Q: The target is an antibiotic biosynthesis monooxygenase from Thermodesulfobacteriota: MWIEAITVRTARLGQCVQLLEDMAAFREQGAIAGPLWFACYRNLEVENEICVHLAWKAEFQVMARTDCGLLIARRFARHGLVHHTLWKQTAYTCFK

The starting binder is a 112-residue nanobody: EVQLVESGGGLVQAGGSLRLSCVASGITYDLFFVAWYRQPPGNERDWVATIAFRSATLADSVKGRFTVSRDNAKNTLYLQMNSLEPEDTATYYCWDFIEDIWGQGTLVTVSS

Folding the sequences together gives this model.
Amino acid sequence: MWIEAITVRTARLGQCVQLLEDMAAFREQGAIAGPLWFACYRNLEVENEICVHLAWKAEFQVMARTDCGLLIARRFARHGLVHHTLWKQTAYTCFK
Amino acid sequence: EVQLVESGGGLVQAGGSLRLSCVASGITYDLFFVAWYRQPPGNERDWVATIAFRSATLADSVKGRFTVSRDNAKNTLYLQMNSLEPEDTATYYCWDFIEDIWGQGTLVTVSS
């Protein structure tokens, strides 16, 4: 599995909820090839910072930002500073 | 400031055709993800068609009758509506994903 992460400073939680609703609709329309899951996080230490995670199968394209991720990053760029990164899982441990 | 302006609506008889346009102004990017919605009188907005990057998808109710296209050089989204039926009567709106904005709408009335 690999994670596409989009962090934006000066975004509000309501914008994240609307994004999730829009992304769900677009998957239903067949307009996008969706990730395994989609999640939005608010920073507990930094006010007005959120992060969106797109989880992709290991076999899916891993060397570049996805069309889906680029679209989300552009949408958030109108609100604040965006940081867009790719993370490959290299180890995993599940504790009891 | 980005704005969307729809045009091309009007009164048409059943079986007729209309072409709607949505012109985006104030943008510095191509229209990557844009959509048409419609709101029939007294009802909620329904999805009609989406262009996402290089692909287009249409709602089942309009497949075969409507097509959607865009011209990024003109910053314009089009909806070609053929074989119009009275149930296609609605205010048609365009929407841009990046700015998350709607146009003001253009009214289409299909008489039987």
């Amino acid at each position: 599995m690999w994670i596409e992460a989009i962090t934006v400073r000066t975004a509000r939680l309501g914008q994240c909820v609307q994004l999730l609703e829009d992304m769900a609709a677009f998957r239903e329309q067949g307009a996008i090839a969706g990730p395994l899951w989609f999640a939005c996080y608010r920073n507990l230490e930094v006010e007005n910072e959120i992060c969106v995670h797109l989880a992709w199968k290991a076999e899916f394209q891993v060397m570049a930002r996805t069309d889906c991720g680029l679209l989300i990053a552009r949408r958030f760029a109108r609100h604040g500073l965006v940081h867009h990164t790719l993370w490959k899982q290299t180890a995993y441990t599940c504790f009891k | 400031e980005v704005q969307l302006v729809e045009s091309g609506g009007g009164l048409v008889q059943a079986g007729g055709s209309l072409r709607l346009s949505c012109v985006a102004s104030g943008i510095t990017y191509d229209l990557f993800f844009v959509a048409w919605y419609r709101q029939p009188p007294g009802n909620e907005r329904d999805w009609v068609a989406t262009i996402a990057f290089r692909s287009a998808t249409l709602a089942d109710s309009v497949k075969g009758r409507f097509t959607v296209s865009r011209d990024n050089a003109k910053n314009t989204l089009y909806l070609q509506m053929n074989s119009l039926e009275p149930e296609d009567t609605a205010t048609y709106y365009c929407w841009d994903f990046i700015e998350d904005i709607w146009g003001q709408g253009t009214l289409v009335t299909v008489s039987s």

How does it sit on the target?

A: Every structure and outcome here is computed, and none of these binders has been made or measured. Numbering is sequential along each chain and follows no antibody scheme.

The nanobody covers a helical surface and a neighboring loop. In CDR3, Phe97 lies against target Leu19, Met23, Phe26, Leu71 and Arg75, while Asp100 forms a salt bridge with that arginine. Phe33 of CDR1 meets target Phe26, Ile32 and Leu71. Framework Trp47 and Thr50 of CDR2 hydrogen-bond to target Gln29. This design is the first template, meaning the best so far, against which a variant is judged.

Q: After Phe53 to Leu, Ser55 to Arg, Ala56 to Thr and Phe97 to Trp, does the binder attach better than before?

A: Yes, it is predicted to attach better. Trp97 gives up target Leu19 and Leu71 but reaches Ile72, hydrogen-bonds to Asp22 and adds a backbone hydrogen bond with Arg75. Leu53 keeps target Asp67 and Leu71 and adds Cys68. Where Ser55 only grazes target Ala31, Arg55 rests on Ala33 and hydrogen-bonds to the Gly30 backbone. Position 56 makes no lasting contact either way. Credit cannot be divided from this variant alone, and all four changes enter the template.

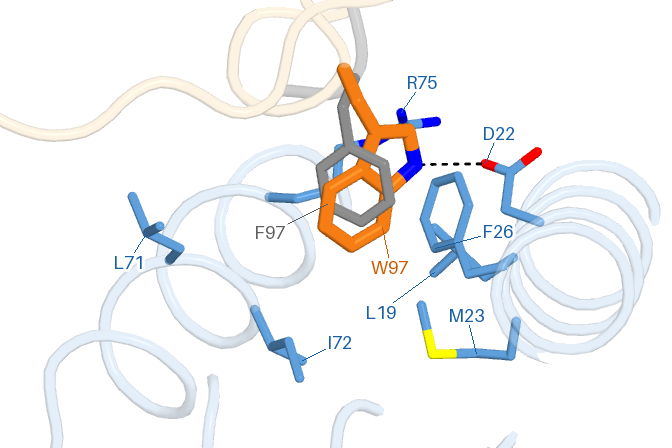
Phe97 to Trp, with the old side chain gray, the new one orange and target residues, including Asp22, Phe26 and Arg75, blue. Each close-up shows one of several predicted models, with close polar atoms joined by dashes; the text follows the consensus of the predictions, so the two can differ.

Q: How would you tag the variant returning Trp97 to Phe: better, worse or tie?

A: Worse, by prediction. Phe regains target Leu19 and Leu71 but loses Ile72 and the hydrogen bonds with Asp22 and Arg75. This isolates a benefit of Trp97, probably from its larger ring and its NH donor, so the template keeps it.

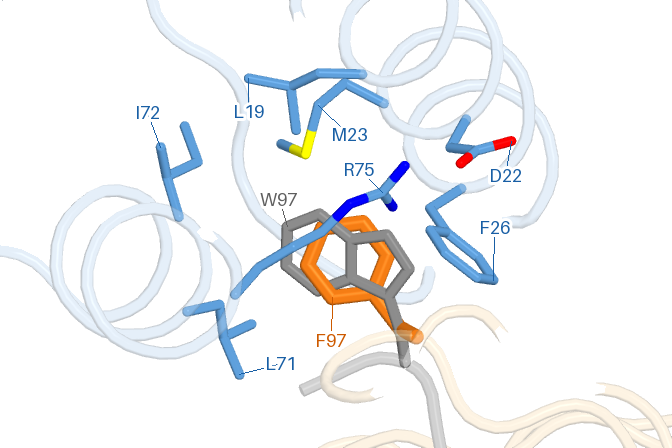
Trp97 to Phe among target Leu19, Asp22, Phe26 and Arg75.

Q: Weaker or stronger: the binder with Asp100 to Trp?

A: Much weaker, as modelled. Trp100 still touches target Arg75 and hydrogen-bonds to Asp22, but the salt bridge is gone. The binder also shifts, taking its Phe33 off target Phe26 and breaking the bond from its Thr50 to target Gln29. The new contacts apparently cannot repay those losses.

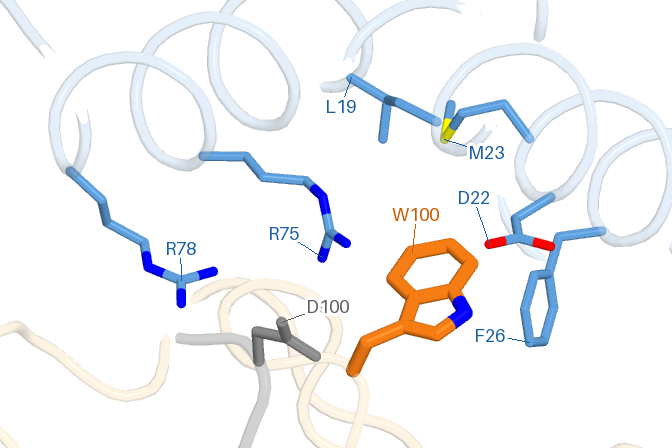
Asp100 to Trp near target Asp22, Arg75 and Arg78.

Q: Tell me plainly whether Glu99 to Arg helps or harms binding.

A: It harms predicted binding greatly. Glu99 has a salt bridge and a backbone hydrogen bond with target Arg78, whereas the variant cannot be placed reliably on the target. Repulsion between the arginines is a likely cause.

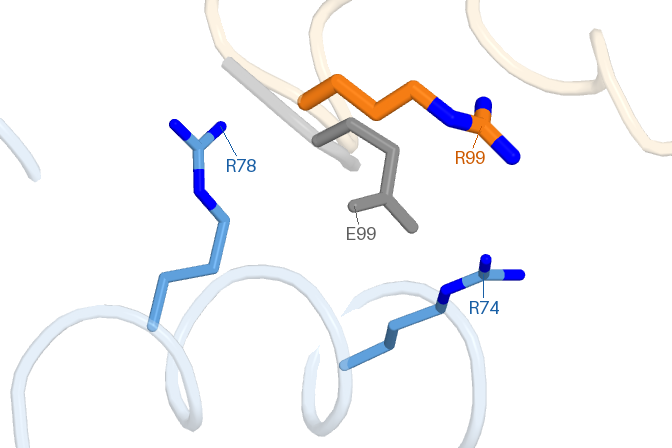
Glu99 to Arg beside target Arg74 and Arg78.

Q: Does the binder attach better after Phe33 to Arg?

A: No, it is expected to attach far less well. In the template, Phe33 sits against target Phe26, Ala31 and Ile32. With Arg no dependable arrangement emerges, plausibly because this nonpolar patch offers a buried charge no partner.

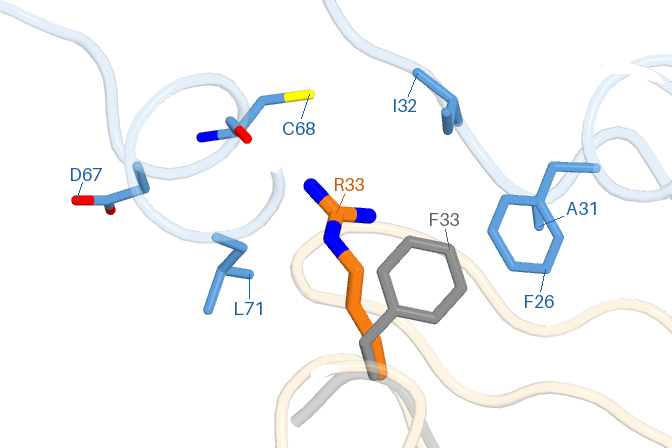
Phe33 to Arg, laid onto the template's pose, with target Phe26, Ala31, Ile32 and Leu71.

Q: Better, worse or tie for Arg55 to Asp?

A: Far worse in the prediction. Arg55 reaches target Ala33 and the Gly30 backbone, while Asp55 holds on to nothing consistently. A short, acidic side chain seems ill suited to this loop, and it cannot donate a hydrogen bond to a backbone carbonyl.

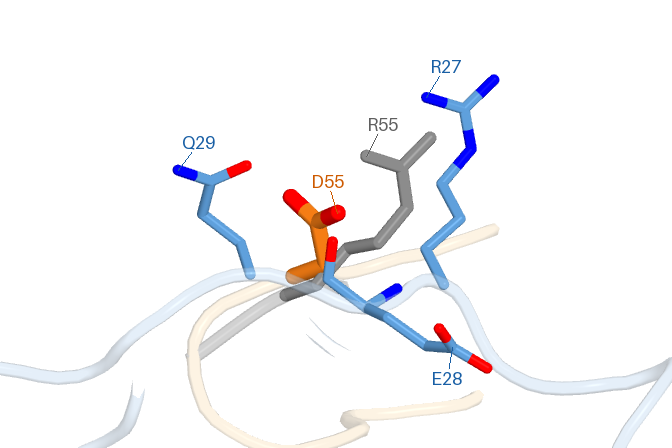
Arg55 to Asp, with the template laid onto the variant's pose, near target Arg27, Glu28 and Gln29.

Q: Is binding weaker or stronger with Leu31 to Ile, Leu53 to Lys, Ile98 to Leu and Asp100 to Glu?

A: It is computed to be much weaker, with no trustworthy placement. In the template, binder Leu31, Leu53 and Ile98 all touch target Leu71, and binder Asp100 pairs with target Arg75. Lys brings charge to a largely nonpolar contact and is a natural suspect, but the three subtler changes may matter too.

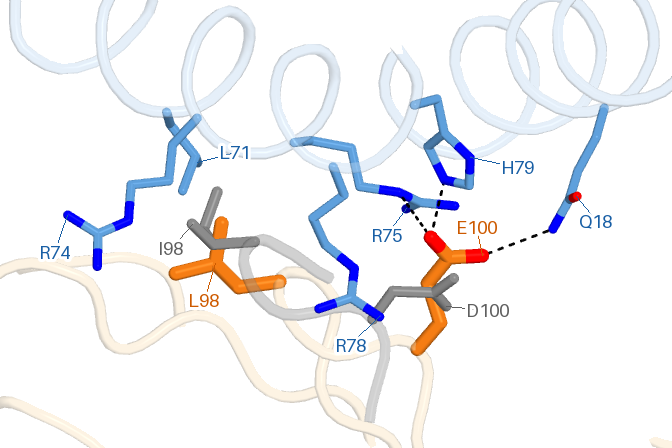
Asp100 to Glu and Ile98 to Leu, with target Leu71, Arg74, Arg75 and Arg78.

Q: Does Thr50 to Phe help or harm?

A: It harms modelled binding. Phe keeps contact with target Gln29 and Ala31 and reaches Phe26, but loses the hydrogen bond to Gln29. Binder Asp100 also fits less closely against target Arg75. A small polar group appears more useful here than extra bulk.

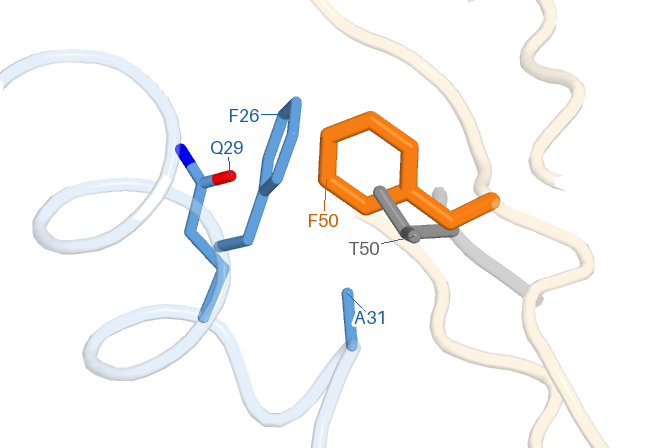
Thr50 to Phe beside target Phe26, Gln29 and Ala31.

Q: With Ile27 to Val, Leu53 to Arg, Thr57 to Arg and Asp100 to Asn, does the binder attach better?

A: No, predicted attachment is far poorer, and its position is uncertain. In the template, Ile27 has no regular partner, Leu53 lies by target Leu71, and Thr57 touches target Gly30. The variant puts long, charged side chains at those last two positions and removes the charge that pairs with target Arg75. Their effects cannot be separated.

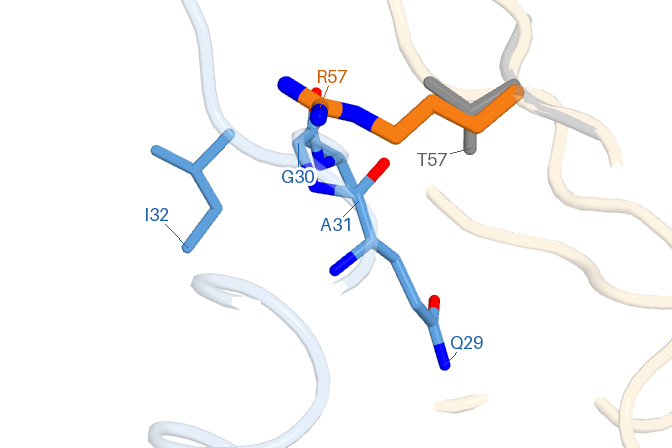
Thr57 to Arg, laid onto the template's pose, with target Gln29, Gly30, Ala31 and Ile32.

Q: Which tag fits Leu53 to Glu: better, worse or tie?

A: Worse, by a large computed margin. Leu53 nestles against target Asp67, Cys68 and Leu71, and with Glu the binder finds no convincing fit. Its carboxylate probably repels target Asp67 and suits the nonpolar neighbors poorly.

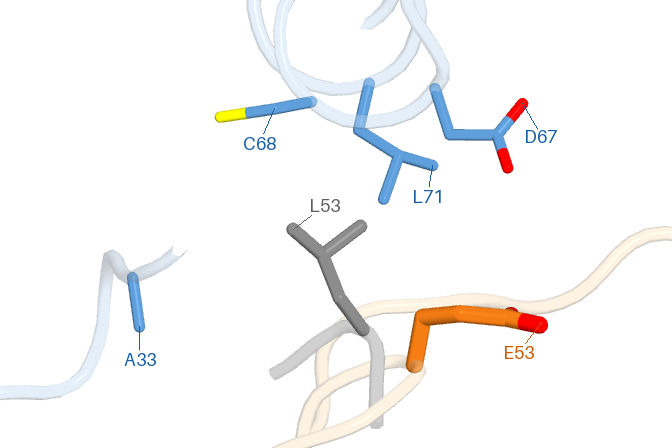
Leu53 to Glu, laid onto the template's pose, with target Asp67, Cys68 and Leu71.

Q: Weaker or stronger with Ala52 to Arg?

A: Far weaker, the prediction says. Ala52 just brushes target Ala31, and the variant has no reliable bound arrangement. Arg may be too long or too polar for the space beside that loop.

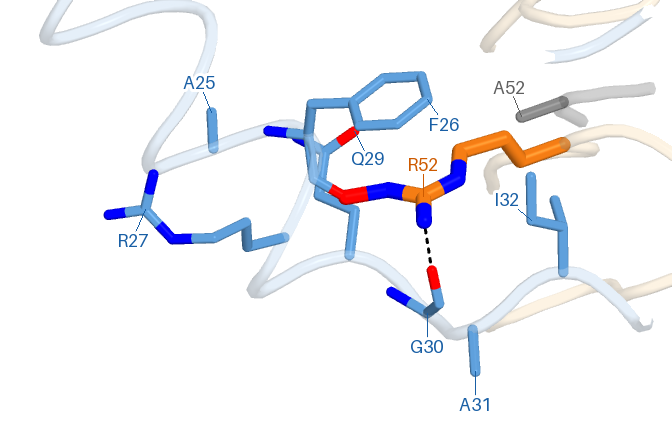
Ala52 to Arg near target Gln29, Gly30, Ala31 and Ile32.

Q: Taken together, do Phe33 to Tyr, Arg55 to Leu, Trp95 to Asn and Ile98 to Val help or harm?

A: They harm expected binding severely. Tyr33 keeps target Phe26 but loses Ala31 and Ile32. Leu55 keeps target Ala33 but cannot hydrogen-bond to Gly30. Asn95 loses Trp's faint contact with target Asp22 and Arg75, while Val98 retains target Leu71 and Arg74. Binder Trp97 also loses its hydrogen bond to target Asp22. Several losses may be adding up.

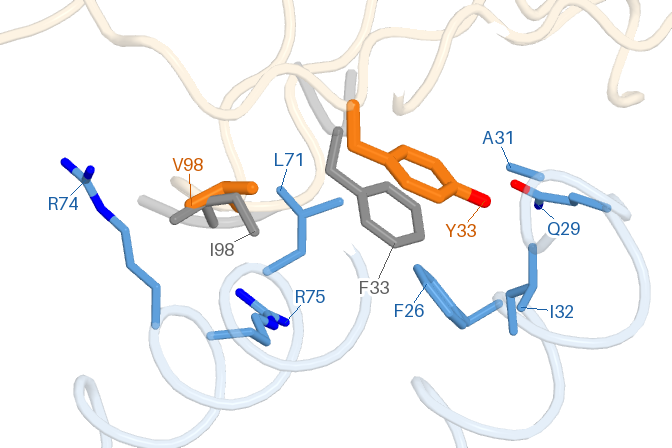
Phe33 to Tyr and Ile98 to Val, with target Phe26, Ala31, Ile32, Leu71 and Arg74.

Q: After Trp97 to Glu, is attachment better than before?

A: No, it is predicted to be far worse. Trp97 fits among target Asp22, Met23, Phe26, Ile72 and Arg75, and the variant cannot be positioned with confidence. Glu presumably leaves that hydrophobic space unfilled and brings like charge toward target Asp22.

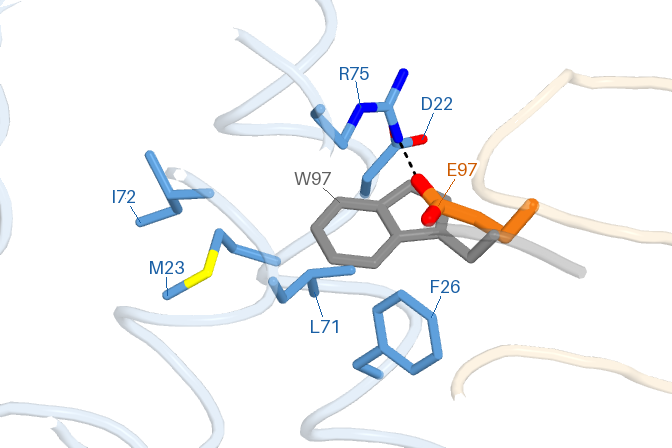
Trp97 to Glu among target Asp22, Met23, Phe26, Ile72 and Arg75.

Q: Tag the variant with Phe33 to Tyr, Leu53 to Arg, Trp97 to Tyr and Asp100 to Ser: better, worse or tie?

A: Much worse as computed, with no credible placement. It alters the rings that meet target Phe26, puts charge beside target Leu71 and removes the acid facing target Arg75. Any of these could contribute.

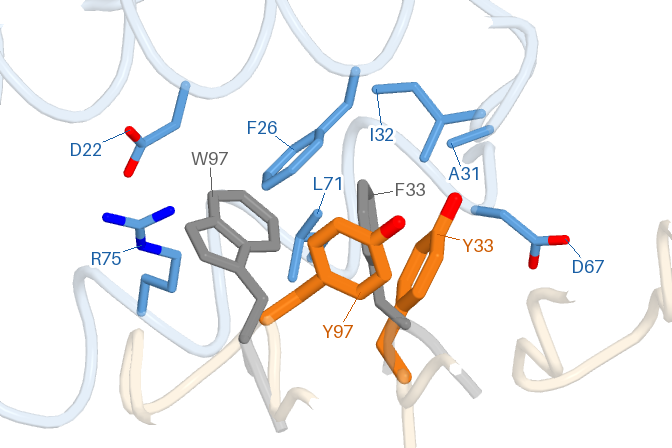
Trp97 to Tyr and Phe33 to Tyr, with target Asp22, Phe26, Ile32 and Arg75.

Q: Weaker or stronger: Leu53 to Phe, Trp97 to Leu, Ile98 to Leu and Asp100 to Glu?

A: Much weaker by prediction, and too uncertain in position to show new contacts. Phe53 is tolerated in the starting design, so suspicion leans toward CDR3. Leu97 lacks the ring and the donor that engage target Phe26 and Asp22, while Leu98 and Glu100 reshape the side chains facing target Arg74 and Arg75. No single cause is isolated.

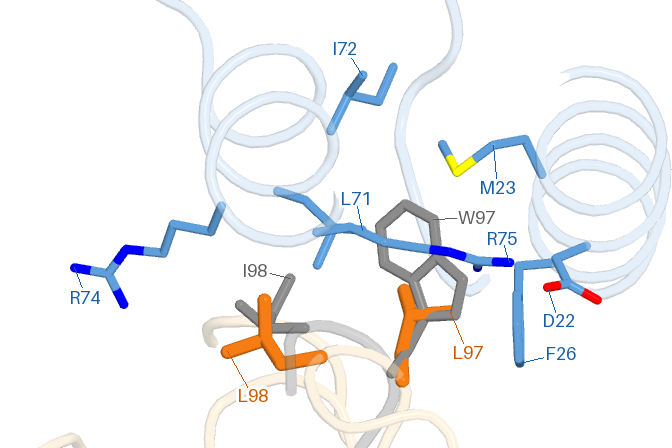
Trp97 to Leu and Ile98 to Leu, with target Asp22, Phe26, Leu71 and Arg74.

Q: Plainly, does Tyr29 to Ser help or harm?

A: It helps predicted binding, and Ser29 joins the template. In CDR1, Tyr29 only skims target Arg74, whereas Ser hydrogen-bonds to it, perhaps because its hydroxyl is better placed. Binder Thr50, Thr57 and Trp95 gain contact with target Gln29, Ala31 and Asp22, respectively. In exchange, binder Phe33 leaves target Ala31, and the hydrogen bonds from Arg55 to target Gly30 and from Trp97 to target Asp22 lapse, so neither bond seems indispensable.

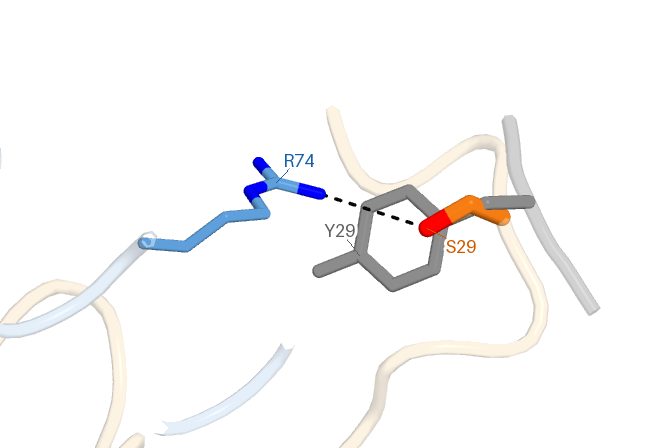
Tyr29 to Ser beside target Arg74.

Q: Does the binder attach better after Ala52 to Ile?

A: Yes, it is predicted to attach far better, and this variant becomes the template. Ala52 has no persistent contact in the Ser29 design, while Ile52 presses against target Ala31. Binder Thr50 also gains that alanine, binder Phe32 meets target Leu71, and Arg55 recovers its bond to the target's Gly30 backbone. Binder Leu31 leaves target Asp67 and Leu70, and binder Tyr37 loses a hydrogen bond to target Gln29. Given how Arg fares here, the position seems to favor moderate, nonpolar bulk.

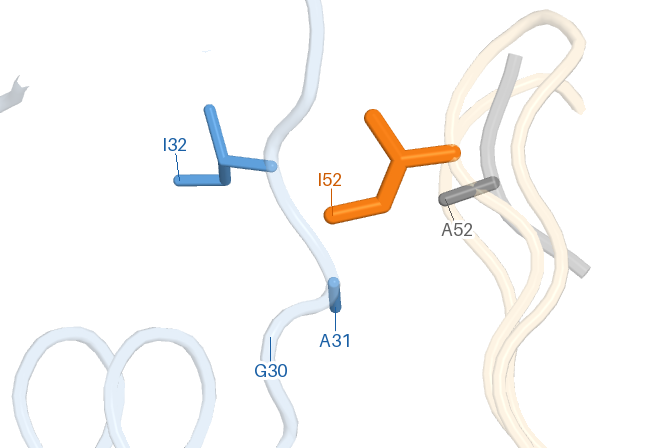
Ala52 to Ile beside target Gly30, Ala31 and Ile32.

Q: Which design is best overall?

A: That one, which carries Tyr29 to Ser, Ala52 to Ile, Phe53 to Leu, Ser55 to Arg, Ala56 to Thr and Phe97 to Trp. It is predicted to bind far better than the start, through a confidently modelled interface in which Trp97 again hydrogen-bonds to target Asp22.

Its sequence is: EVQLVESGGGLVQAGGSLRLSCVASGITSDLFFVAWYRQPPGNERDWVATIILRRTTLADSVKGRFTVSRDNAKNTLYLQMNSLEPEDTATYYCWDWIEDIWGQGTLVTVSS

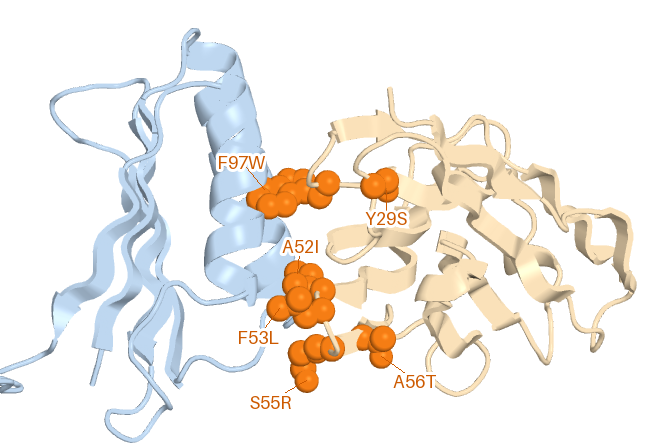
The whole final complex, with the target pale blue, the binder pale orange and the side chains that differ from the start as orange spheres.

Q: What does this target want from a binder?

A: The predictions favor a hydrophobic center over target Met23, Phe26, Leu71 and Ile72, supplied by binder Phe32, Phe33, Leu53, Ile98 and Trp97, where Trp outperforms Phe. Beside it they favor acidic binder residues, Glu99 and Asp100, facing target Arg74, Arg75 and Arg78, and Ser over Tyr at binder position 29. Along the target stretch from Gln29 to Ala33, they favor a small hydrogen-bonding Thr50, a nonpolar Ile52 and a long donor, Arg55, on the binder.

They argue against the charged replacements tried at binder positions 33, 52, 53 and 97, against reversing the charge at 55 or 99, and against bulky aromatic rings at 50 or 100.